The target is ribosomal silencing factor RsfS: MDSRAKALLAARAADEKKAKDVVILDIQHLTPLCDYFVIASGNSGIQVRAIAEAVEGRLAEAGFSLDHREGKNDAGWMLLDYGDVVIHIFIEERRAFYDLERLWGDAKRIETGFA

The starting antibody Fv, with heavy and light chains each numbered sequentially: VH: QVQLVQSGAEVKKPGSSVKVSCKASGGTLDFVSVSWVRQAPGQGLEYLGEVLTILSKTNYNKKFKGRVTITADKSTSTAYMELSSLRSEDTAVYYCARPGGGPSGGGYYAGYWGQGTMVTVSS VL: DVVMTQSPLSLPVTLGQPASISCRSSQSLVNKNGNTLLNWFQQRPGQSPRRLIYKGSDRDSGVPDRFSGSGSGTDFTLKISRVEAEDVGVYYCMQFLQSTYTFGQGTKLEIK

The predicted pose of the binder on its target:
Amino acid sequence: MDSRAKALLAARAADEKKAKDVVILDIQHLTPLCDYFVIASGNSGIQVRAIAEAVEGRLAEAGFSLDHREGKNDAGWMLLDYGDVVIHIFIEERRAFYDLERLWGDAKRIETGFA
Amino acid sequence: QVQLVQSGAEVKKPGSSVKVSCKASGGTLDFVSVSWVRQAPGQGLEYLGEVLTILSKTNYNKKFKGRVTITADKSTSTAYMELSSLRSEDTAVYYCARPGGGPSGGGYYAGYWGQGTMVTVSS
Amino acid sequence: DVVMTQSPLSLPVTLGQPASISCRSSQSLVNKNGNTLLNWFQQRPGQSPRRLIYKGSDRDSGVPDRFSGSGSGTDFTLKISRVEAEDVGVYYCMQFLQSTYTFGQGTKLEIK
């Protein structure tokens, strides 16, 4: 029930922290293991961490528990795993290299409404 | 293009273990689930479990819980399935699979399959 | 676990004639977004499985248009409008709504 709202809240928190190219992929028709990916870019490893911290803080305020975090010491990528929603925050060159949007090209994109 | 290449056939005694590898070439196993499916001779397909490689998160068919261990090595783009306490009924071809295909190129379950690994358990 | 039941289990067919394979699930395979989480696989003799149909009715790339999937909820059908010699093999339905994925028993298609 709350996975879409969780994904939208994470995307909003990332956007408020000035993440670039915030995308929500609905993958529910592709796998039962996860409902949504949220993908965003930061300008530097420092901003990537700041965005991840902002997302985590906002989701914690809403009562959502983090299951797993990856990439704390990696200057180019952070992963926040909330079970049904997984958030990926990259510097742009890492985002282009892994290309999750192509790997999951048949995902449905969810409109966020950001300008 | 993505190919999944599995380790070779094995002959095992009851009570031992087998570990089958699945390696991607021309593509990746990163950020996807790698599934394991087996087929006993003359029988149907049976799901064993999977690993979401980036997180090393696993899901197992409860029928095999305690005997099946599925892992991944991101540095070599290789997934592994280990089956312990082997019995003659475990004689089967073991397949790995990953998502792929579809109109926009990705994500649908089991679009790529390995060639299969025959495991024979005989006394 | 979701039980997947195929019929028939053996399907002898004359070349050029239609074939129809039924698959029934013990619960609905429609997720909260209205997507049907059912696939059809073909396994030719001596080969790995090949996905034919996803989402209950969508043909995979390279699958001839003589193959079609239909159905909803708990009842699904794979049809071959005109059977060709290359269609010999075993056909499986599979659900992936529940994380322990389950297959039907398989339907062996043979030319009589």

All structures and binding verdicts here are computed, not measured in experiments.

## Heavy S33V/L55I

If we make heavy S33V/L55I, do we lose affinity?

Prediction: No, we gain a great deal, and both swaps carry forward. Heavy S33 only grazes target L33, whereas valine rests against target T31. At heavy 55, isoleucine keeps target D81 and exchanges L79 for V86. Heavy K57 trades its salt bridge with target D81 for a hydrogen bond to the target's L33 backbone. Better nonpolar fit may explain the gain, but neither swap is tested alone.

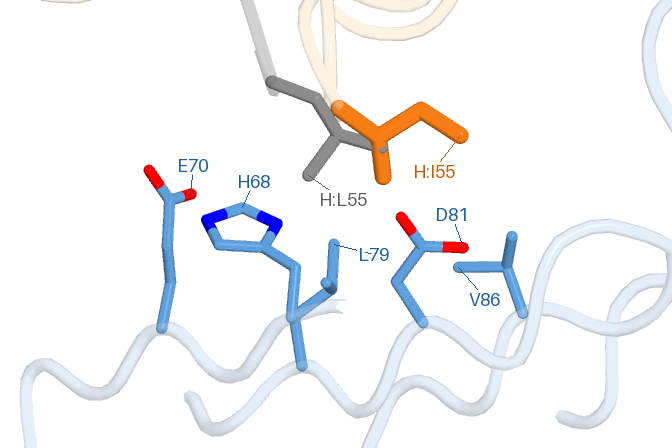
Heavy L55I beside target L79, D81 and V86, with the old side chain gray, the new one orange and target residues blue. Dashes in these pictures mark polar contacts in a single prediction; the text counts only contacts that most of the models share.

## Heavy L52W

How would binding shift if the binder took on heavy L52W?

Prediction: It would likely weaken sharply. Leucine contacts target L33, and tryptophan adds C34, F37 and V86. However, heavy F31 loses target W77 and its hydrogen bond to W104, while heavy I55 loses target V86. The large ring seems to win its contacts by displacing its neighbors.

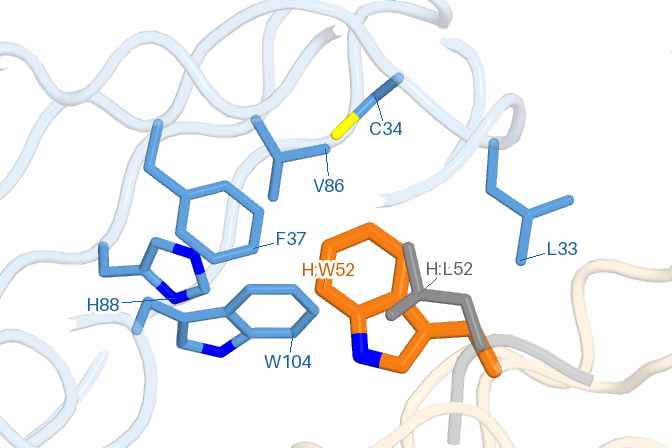
Heavy L52W among target L33, C34, F37 and V86.

## Heavy I55Y/R98T, light L97Q

Evaluate heavy I55Y/R98T with light L97Q: better binder, worse binder, or equivalent?

Prediction: A much worse binder. Tyrosine at heavy 55 leaves target V86 for H68 and L79 and hydrogen-bonds to D81, while heavy I54 loses target L79. Heavy 98 gives up a faint touch on target L103, and light 97 makes no lasting contact either way. Crowding by tyrosine or altered loop support could be responsible.

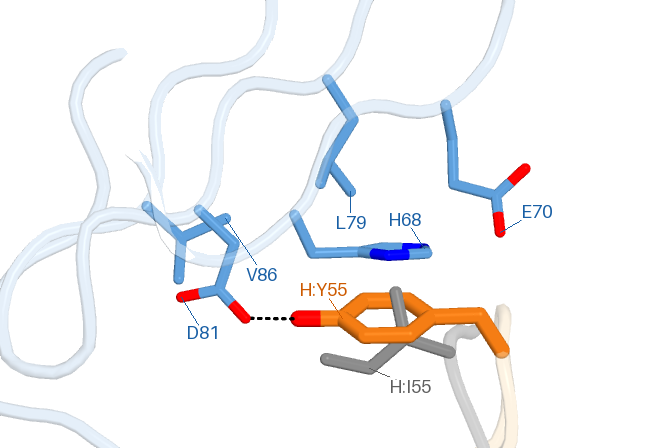
Heavy I55Y near target H68, L79, D81 and V86, with the old binder overlaid on the new pose.

## Heavy K57L/G102K, light N35H

Tell me plainly: does heavy K57L/G102K with light N35H help or harm binding?

Prediction: It harms it badly. This mutant cannot be placed reliably on the target, so its contacts are unknown. Beforehand, heavy G102 brushes target D106, light N35 brushes target H29, and heavy K57 hydrogen-bonds to the target's L33 backbone. Leucine's side chain cannot make that bond, though any of the swaps may contribute.

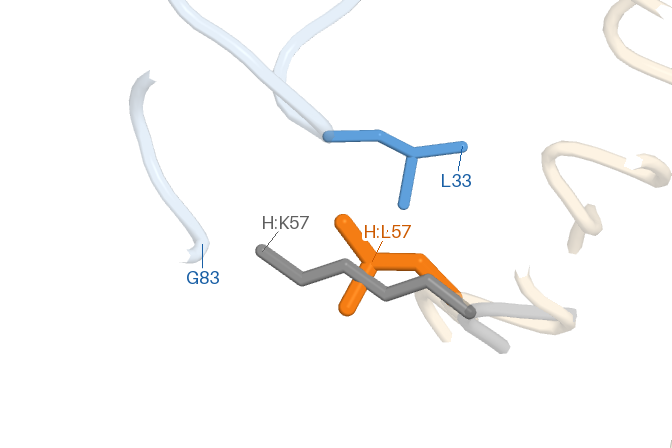
Heavy K57L with target L33 and G83.

## Heavy V33F/Y108H, light F96T

Suppose someone swapped in heavy V33F/Y108H and light F96T. Would that be an upgrade?

Prediction: No, a steep downgrade. Phenylalanine at heavy 33 adds target W104 to T31, and light 96 stays marginal. Heavy Y108 lies against target H29, L30 and D106, whereas histidine only skims D106. Losing the larger ring's coverage is a plausible cost.

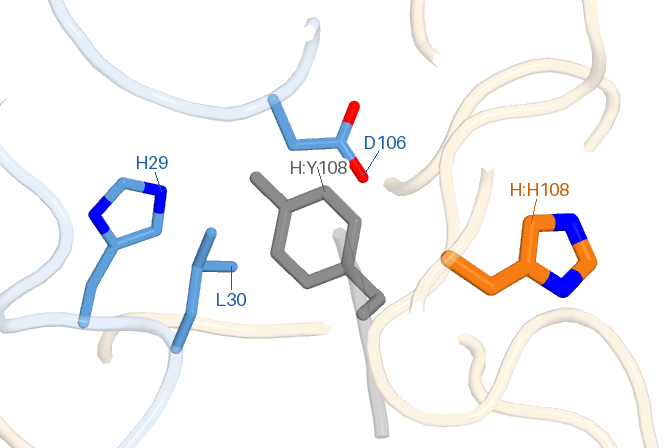
Heavy Y108H beside target H29, L30 and D106.

## Heavy V33I/Y108N

Would the heavy V33I/Y108N mutant hurt the binder's grip?

Prediction: Yes, it would weaken binding. Isoleucine keeps target T31 and adds W104, but asparagine retains only a trace of tyrosine's contact with D106, and none with H29 or L30. This again suggests that heavy Y108 matters, although both mutants that remove it also enlarge heavy 33.

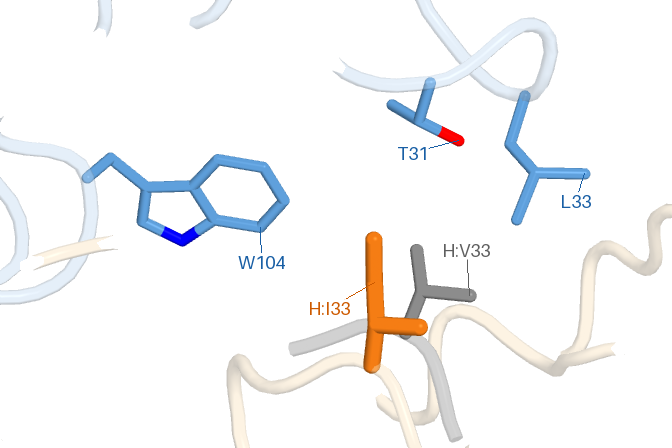
Heavy V33I near target T31, L33 and W104.

## Heavy F31T

If we make heavy F31T, do we lose affinity?

Prediction: Yes, affinity falls. Phenylalanine nestles among target W77, H88, Y98 and L100. Threonine keeps only L100 and the backbone hydrogen bond to target W104. It is probably too small for this largely aromatic pocket, and new contacts from heavy I54 and S104 do not compensate.

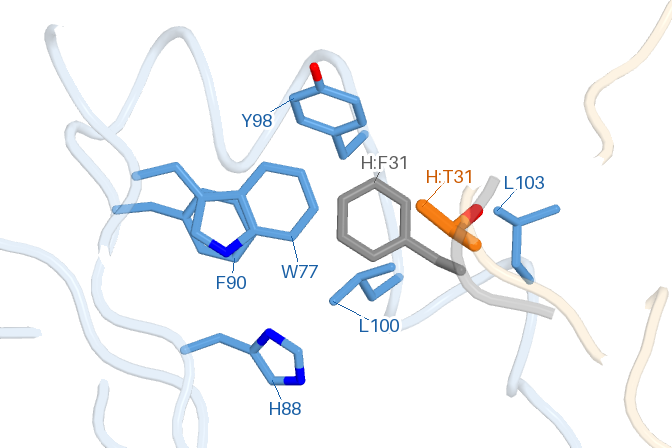
Heavy F31T among target W77, H88, Y98 and L100.

## Light F96Q

How would binding shift if the binder took on light F96Q?

Prediction: It would probably strengthen, so this swap joins the best design so far. Phenylalanine merely grazes target H29 and L30, while glutamine hydrogen-bonds to the L30 backbone. An amide appears to suit this loop's available backbone better than a ring does. Elsewhere, heavy V33 gains target W104, heavy L52 gains target F37, and heavy E50 hydrogen-bonds to target T31.

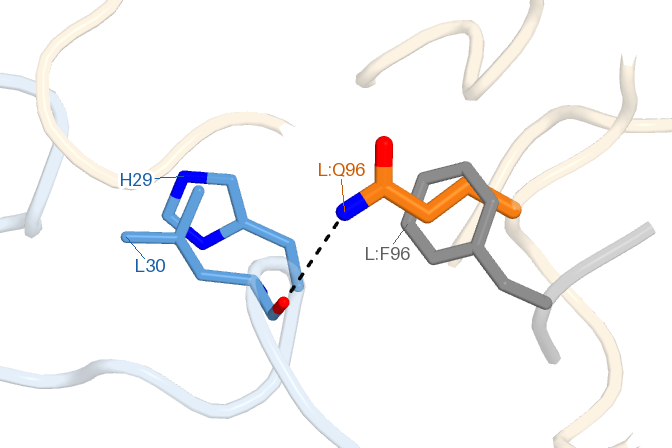
Light F96Q beside target H29 and L30.

## Heavy G100N, light K32R/Y101D

Evaluate heavy G100N with light K32R/Y101D: better, worse, or equivalent?

Prediction: Far worse. Light 32 keeps its hydrogen bond to target Q28, but light 101 leaves target P32 and heavy 100 loses its slight contact with target L103. Heavy G106 and Y108 both let go of target D106, and Y108 also loses target H29. Replacing a flexible glycine may reshape this heavy loop, though the swaps cannot be separated.

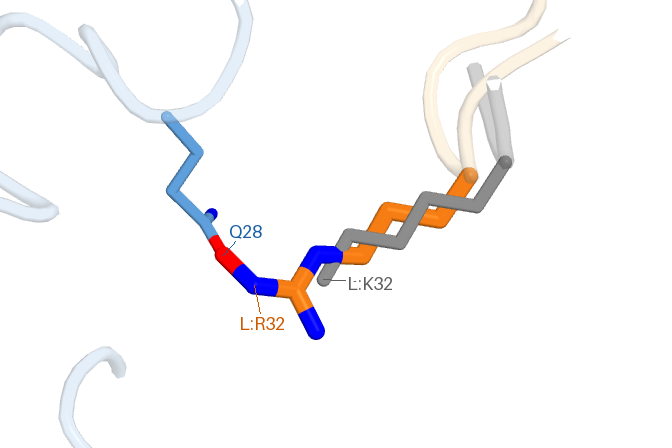
Light K32R next to target Q28.

## Light Q96D

Plainly put, does light Q96D help or harm binding?

Prediction: It harms it. The hydrogen bond to the target's L30 backbone disappears, as do contacts from heavy V32, V33 and E50 to target L103, W104 and T31, respectively. Aspartate is shorter and, when charged, cannot donate a hydrogen bond, so this site probably needs glutamine's reach and donor group.

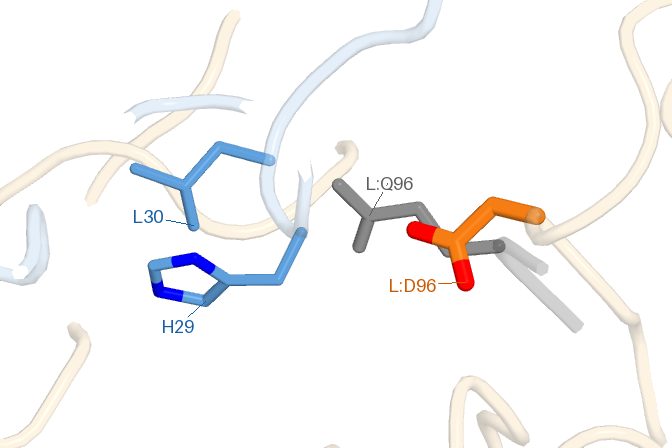
Light Q96D beside target H29 and L30.

## Heavy F31Y/V51I

Suppose someone swapped in heavy F31Y/V51I. Would that be an upgrade?

Prediction: No, a large downgrade. Tyrosine keeps target Y98, L100 and the bond to W104, but loses W77, H88 and F90. Heavy 51 hardly reaches target L33 in either form, and nearby heavy L52 and I55 shed contacts. The pocket may not accommodate a hydroxyl, although V51I could share the blame.

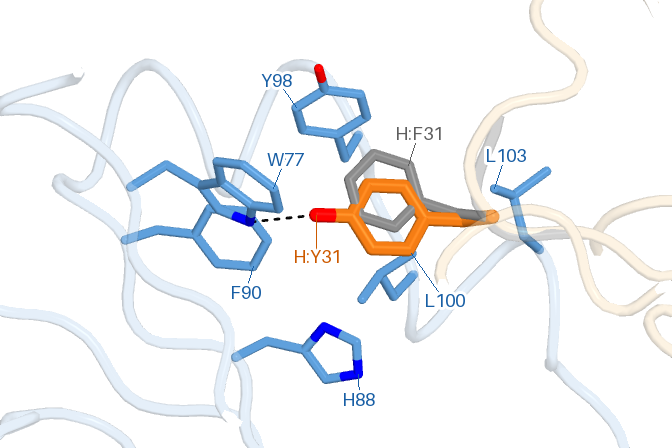
Heavy F31Y among target W77, H88, F90, Y98 and L100.

## Heavy I54F/K57T

Would the heavy I54F/K57T mutant hurt the binder's grip?

Prediction: Yes, it would weaken it greatly. Heavy 54 keeps target L79 but loses W77. Heavy 57 still touches target L33 but no longer bonds to its backbone. Perhaps the ring fits poorly and threonine is too short; a new contact between heavy K74 and target E70 does not make up the difference.

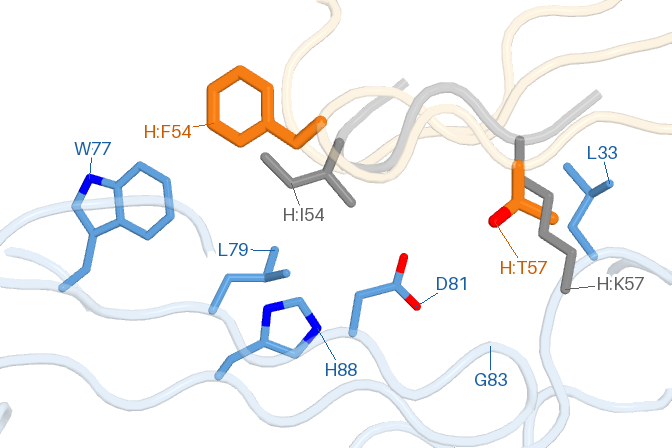
Heavy I54F/K57T with target L33, W77 and L79.

## Heavy I54V, light N33D

If we make heavy I54V and light N33D, do we lose affinity?

Prediction: No, we gain it, and both swaps are kept. Valine preserves isoleucine's contacts with target W77 and L79. Light N33 only skims target D26 and K108, whereas aspartate forms a salt bridge with K108. That attraction may outweigh repulsion from nearby D26, but valine's share is unknown.

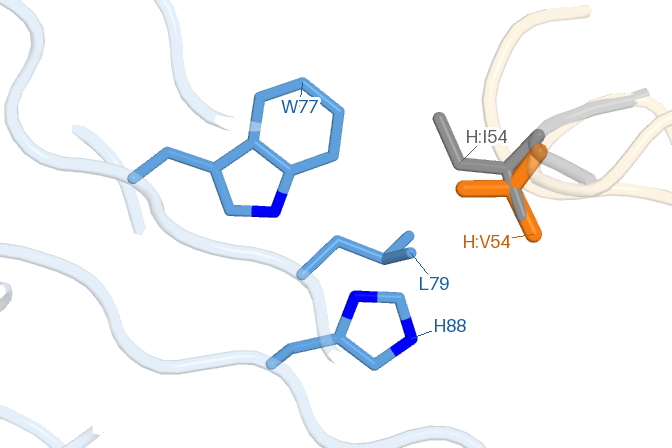
Heavy I54V near target W77, L79 and H88.

## Heavy K57R

How would binding shift if the binder took on heavy K57R?

Prediction: It would probably not shift much, so lysine stays. Arginine still lies against target L33, but also reaches G83 and hydrogen-bonds to that backbone instead. One long, positive donor seems able to stand in for another.

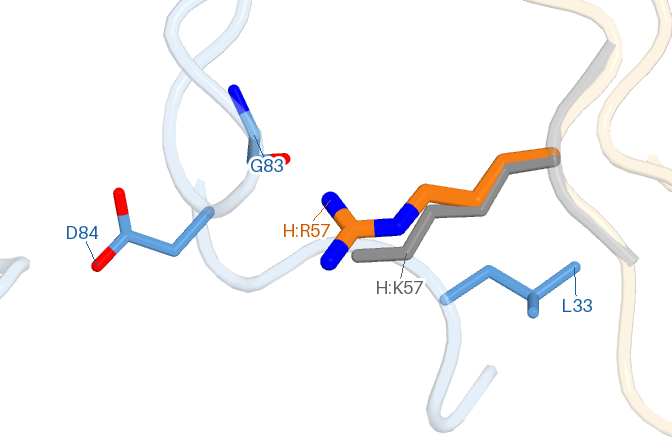
Heavy K57R with target L33, G83 and D84.

## Heavy P99M/Y109P/A110M

Evaluate heavy P99M/Y109P/A110M: better binder, worse binder, or equivalent?

Prediction: A better binder, and now the best design so far. None of the old residues holds a lasting target contact. Heavy M99 now settles against target L103 and W104, heavy P109 brushes target L30, and heavy M110 stays out of contact. Backbone hydrogen bonds form with target D106 and H29, while one to L103 is lost, along with the salt bridge from light K55 to target D106. Flexible, nonpolar methionine plausibly suits the L103 and W104 patch, but loop reshaping may matter too.

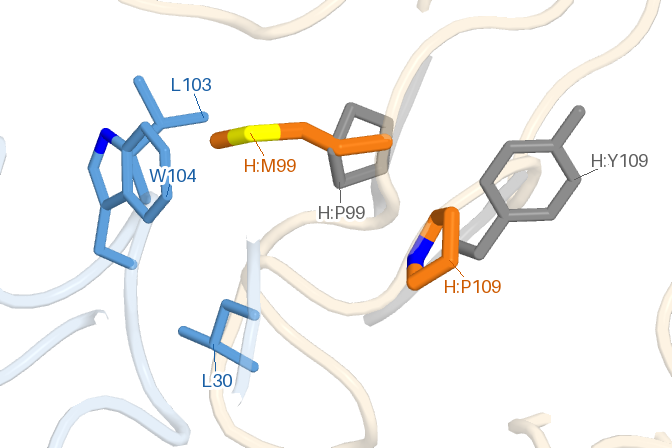
Heavy P99M/Y109P near target L30, L103 and W104.

## Heavy L52I/G107L, light N35P

Tell me plainly: does heavy L52I/G107L with light N35P help or harm binding?

Prediction: It harms it severely. No trustworthy bound arrangement emerges, so new contacts cannot explain why. Before the swaps, heavy L52 rests on target L33 and W104, heavy G107 skims target L30, L103 and W104, and light N35 grazes target H29. Leucine may lack room where glycine sat, or proline may distort the light loop.

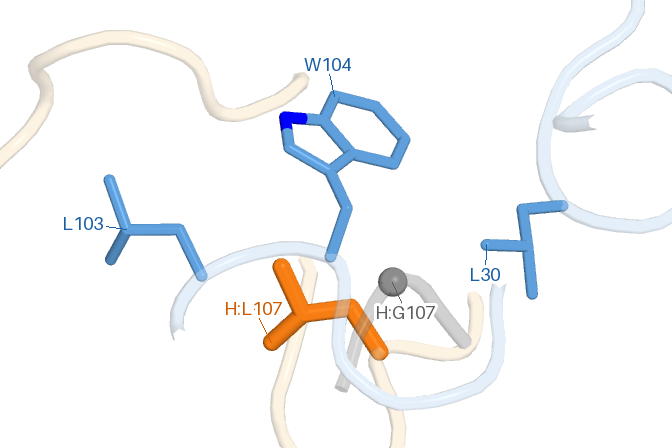
Heavy G107L with target L30, L103 and W104.

## Heavy P103D, light Y101I

Suppose someone swapped in heavy P103D and light Y101I. Would that be an upgrade?

Prediction: No, more of a wash, and neither is kept. Heavy P103 only brushes target R102 and D106, as light Y101 does target L30, T31 and P32. Neither replacement holds a contact, and such faint touches appear cheap to lose.

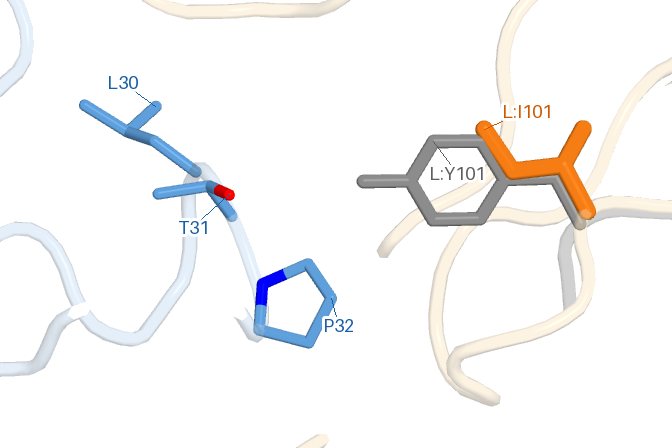
Light Y101I near target L30, T31 and P32.

## What RsfS wants from a binder

The overall best design carries heavy S33V/I54V/L55I/P99M/Y109P/A110M and light N33D/F96Q. Its interface is modelled with confidence, and it is predicted to bind far better than the start.

Its sequence: VH: QVQLVQSGAEVKKPGSSVKVSCKASGGTLDFVVVSWVRQAPGQGLEYLGEVLTVISKTNYNKKFKGRVTITADKSTSTAYMELSSLRSEDTAVYYCARMGGGPSGGGYPMGYWGQGTMVTVSS VL: DVVMTQSPLSLPVTLGQPASISCRSSQSLVNKDGNTLLNWFQQRPGQSPRRLIYKGSDRDSGVPDRFSGSGSGTDFTLKISRVEAEDVGVYYCMQQLQSTYTFGQGTKLEIK

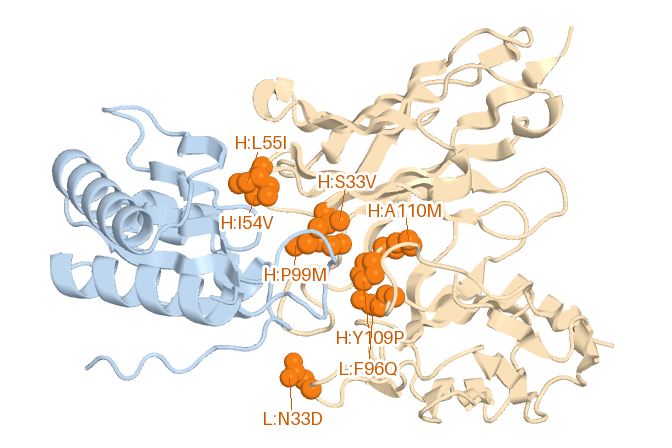
The final complex, with the target pale blue, the binder pale orange and side chains that differ from the start as orange spheres.

The predictions favor phenylalanine at heavy 31, in the target pocket of W77, H88, F90, Y98 and L100. Around it they favor modest nonpolar side chains: heavy V33, L52 and M99 near target W104, and heavy V54 and I55 over target L79. Heavy Y108 appears worth keeping against target H29, L30 and D106.

For polar contacts, they favor donors long enough to reach the target backbone, namely glutamine at light 96 and lysine or arginine at heavy 57. Aspartate at light 33, facing target K108, probably belongs too.

They disfavor tryptophan at heavy 52, threonine at heavy 31 and aspartate at light 96. With less certainty, since these swaps come in combinations, they also argue against tyrosine at heavy 31, aromatic rings at heavy 33, 54 or 55, and replacing the glycines at heavy 100, 102 or 107.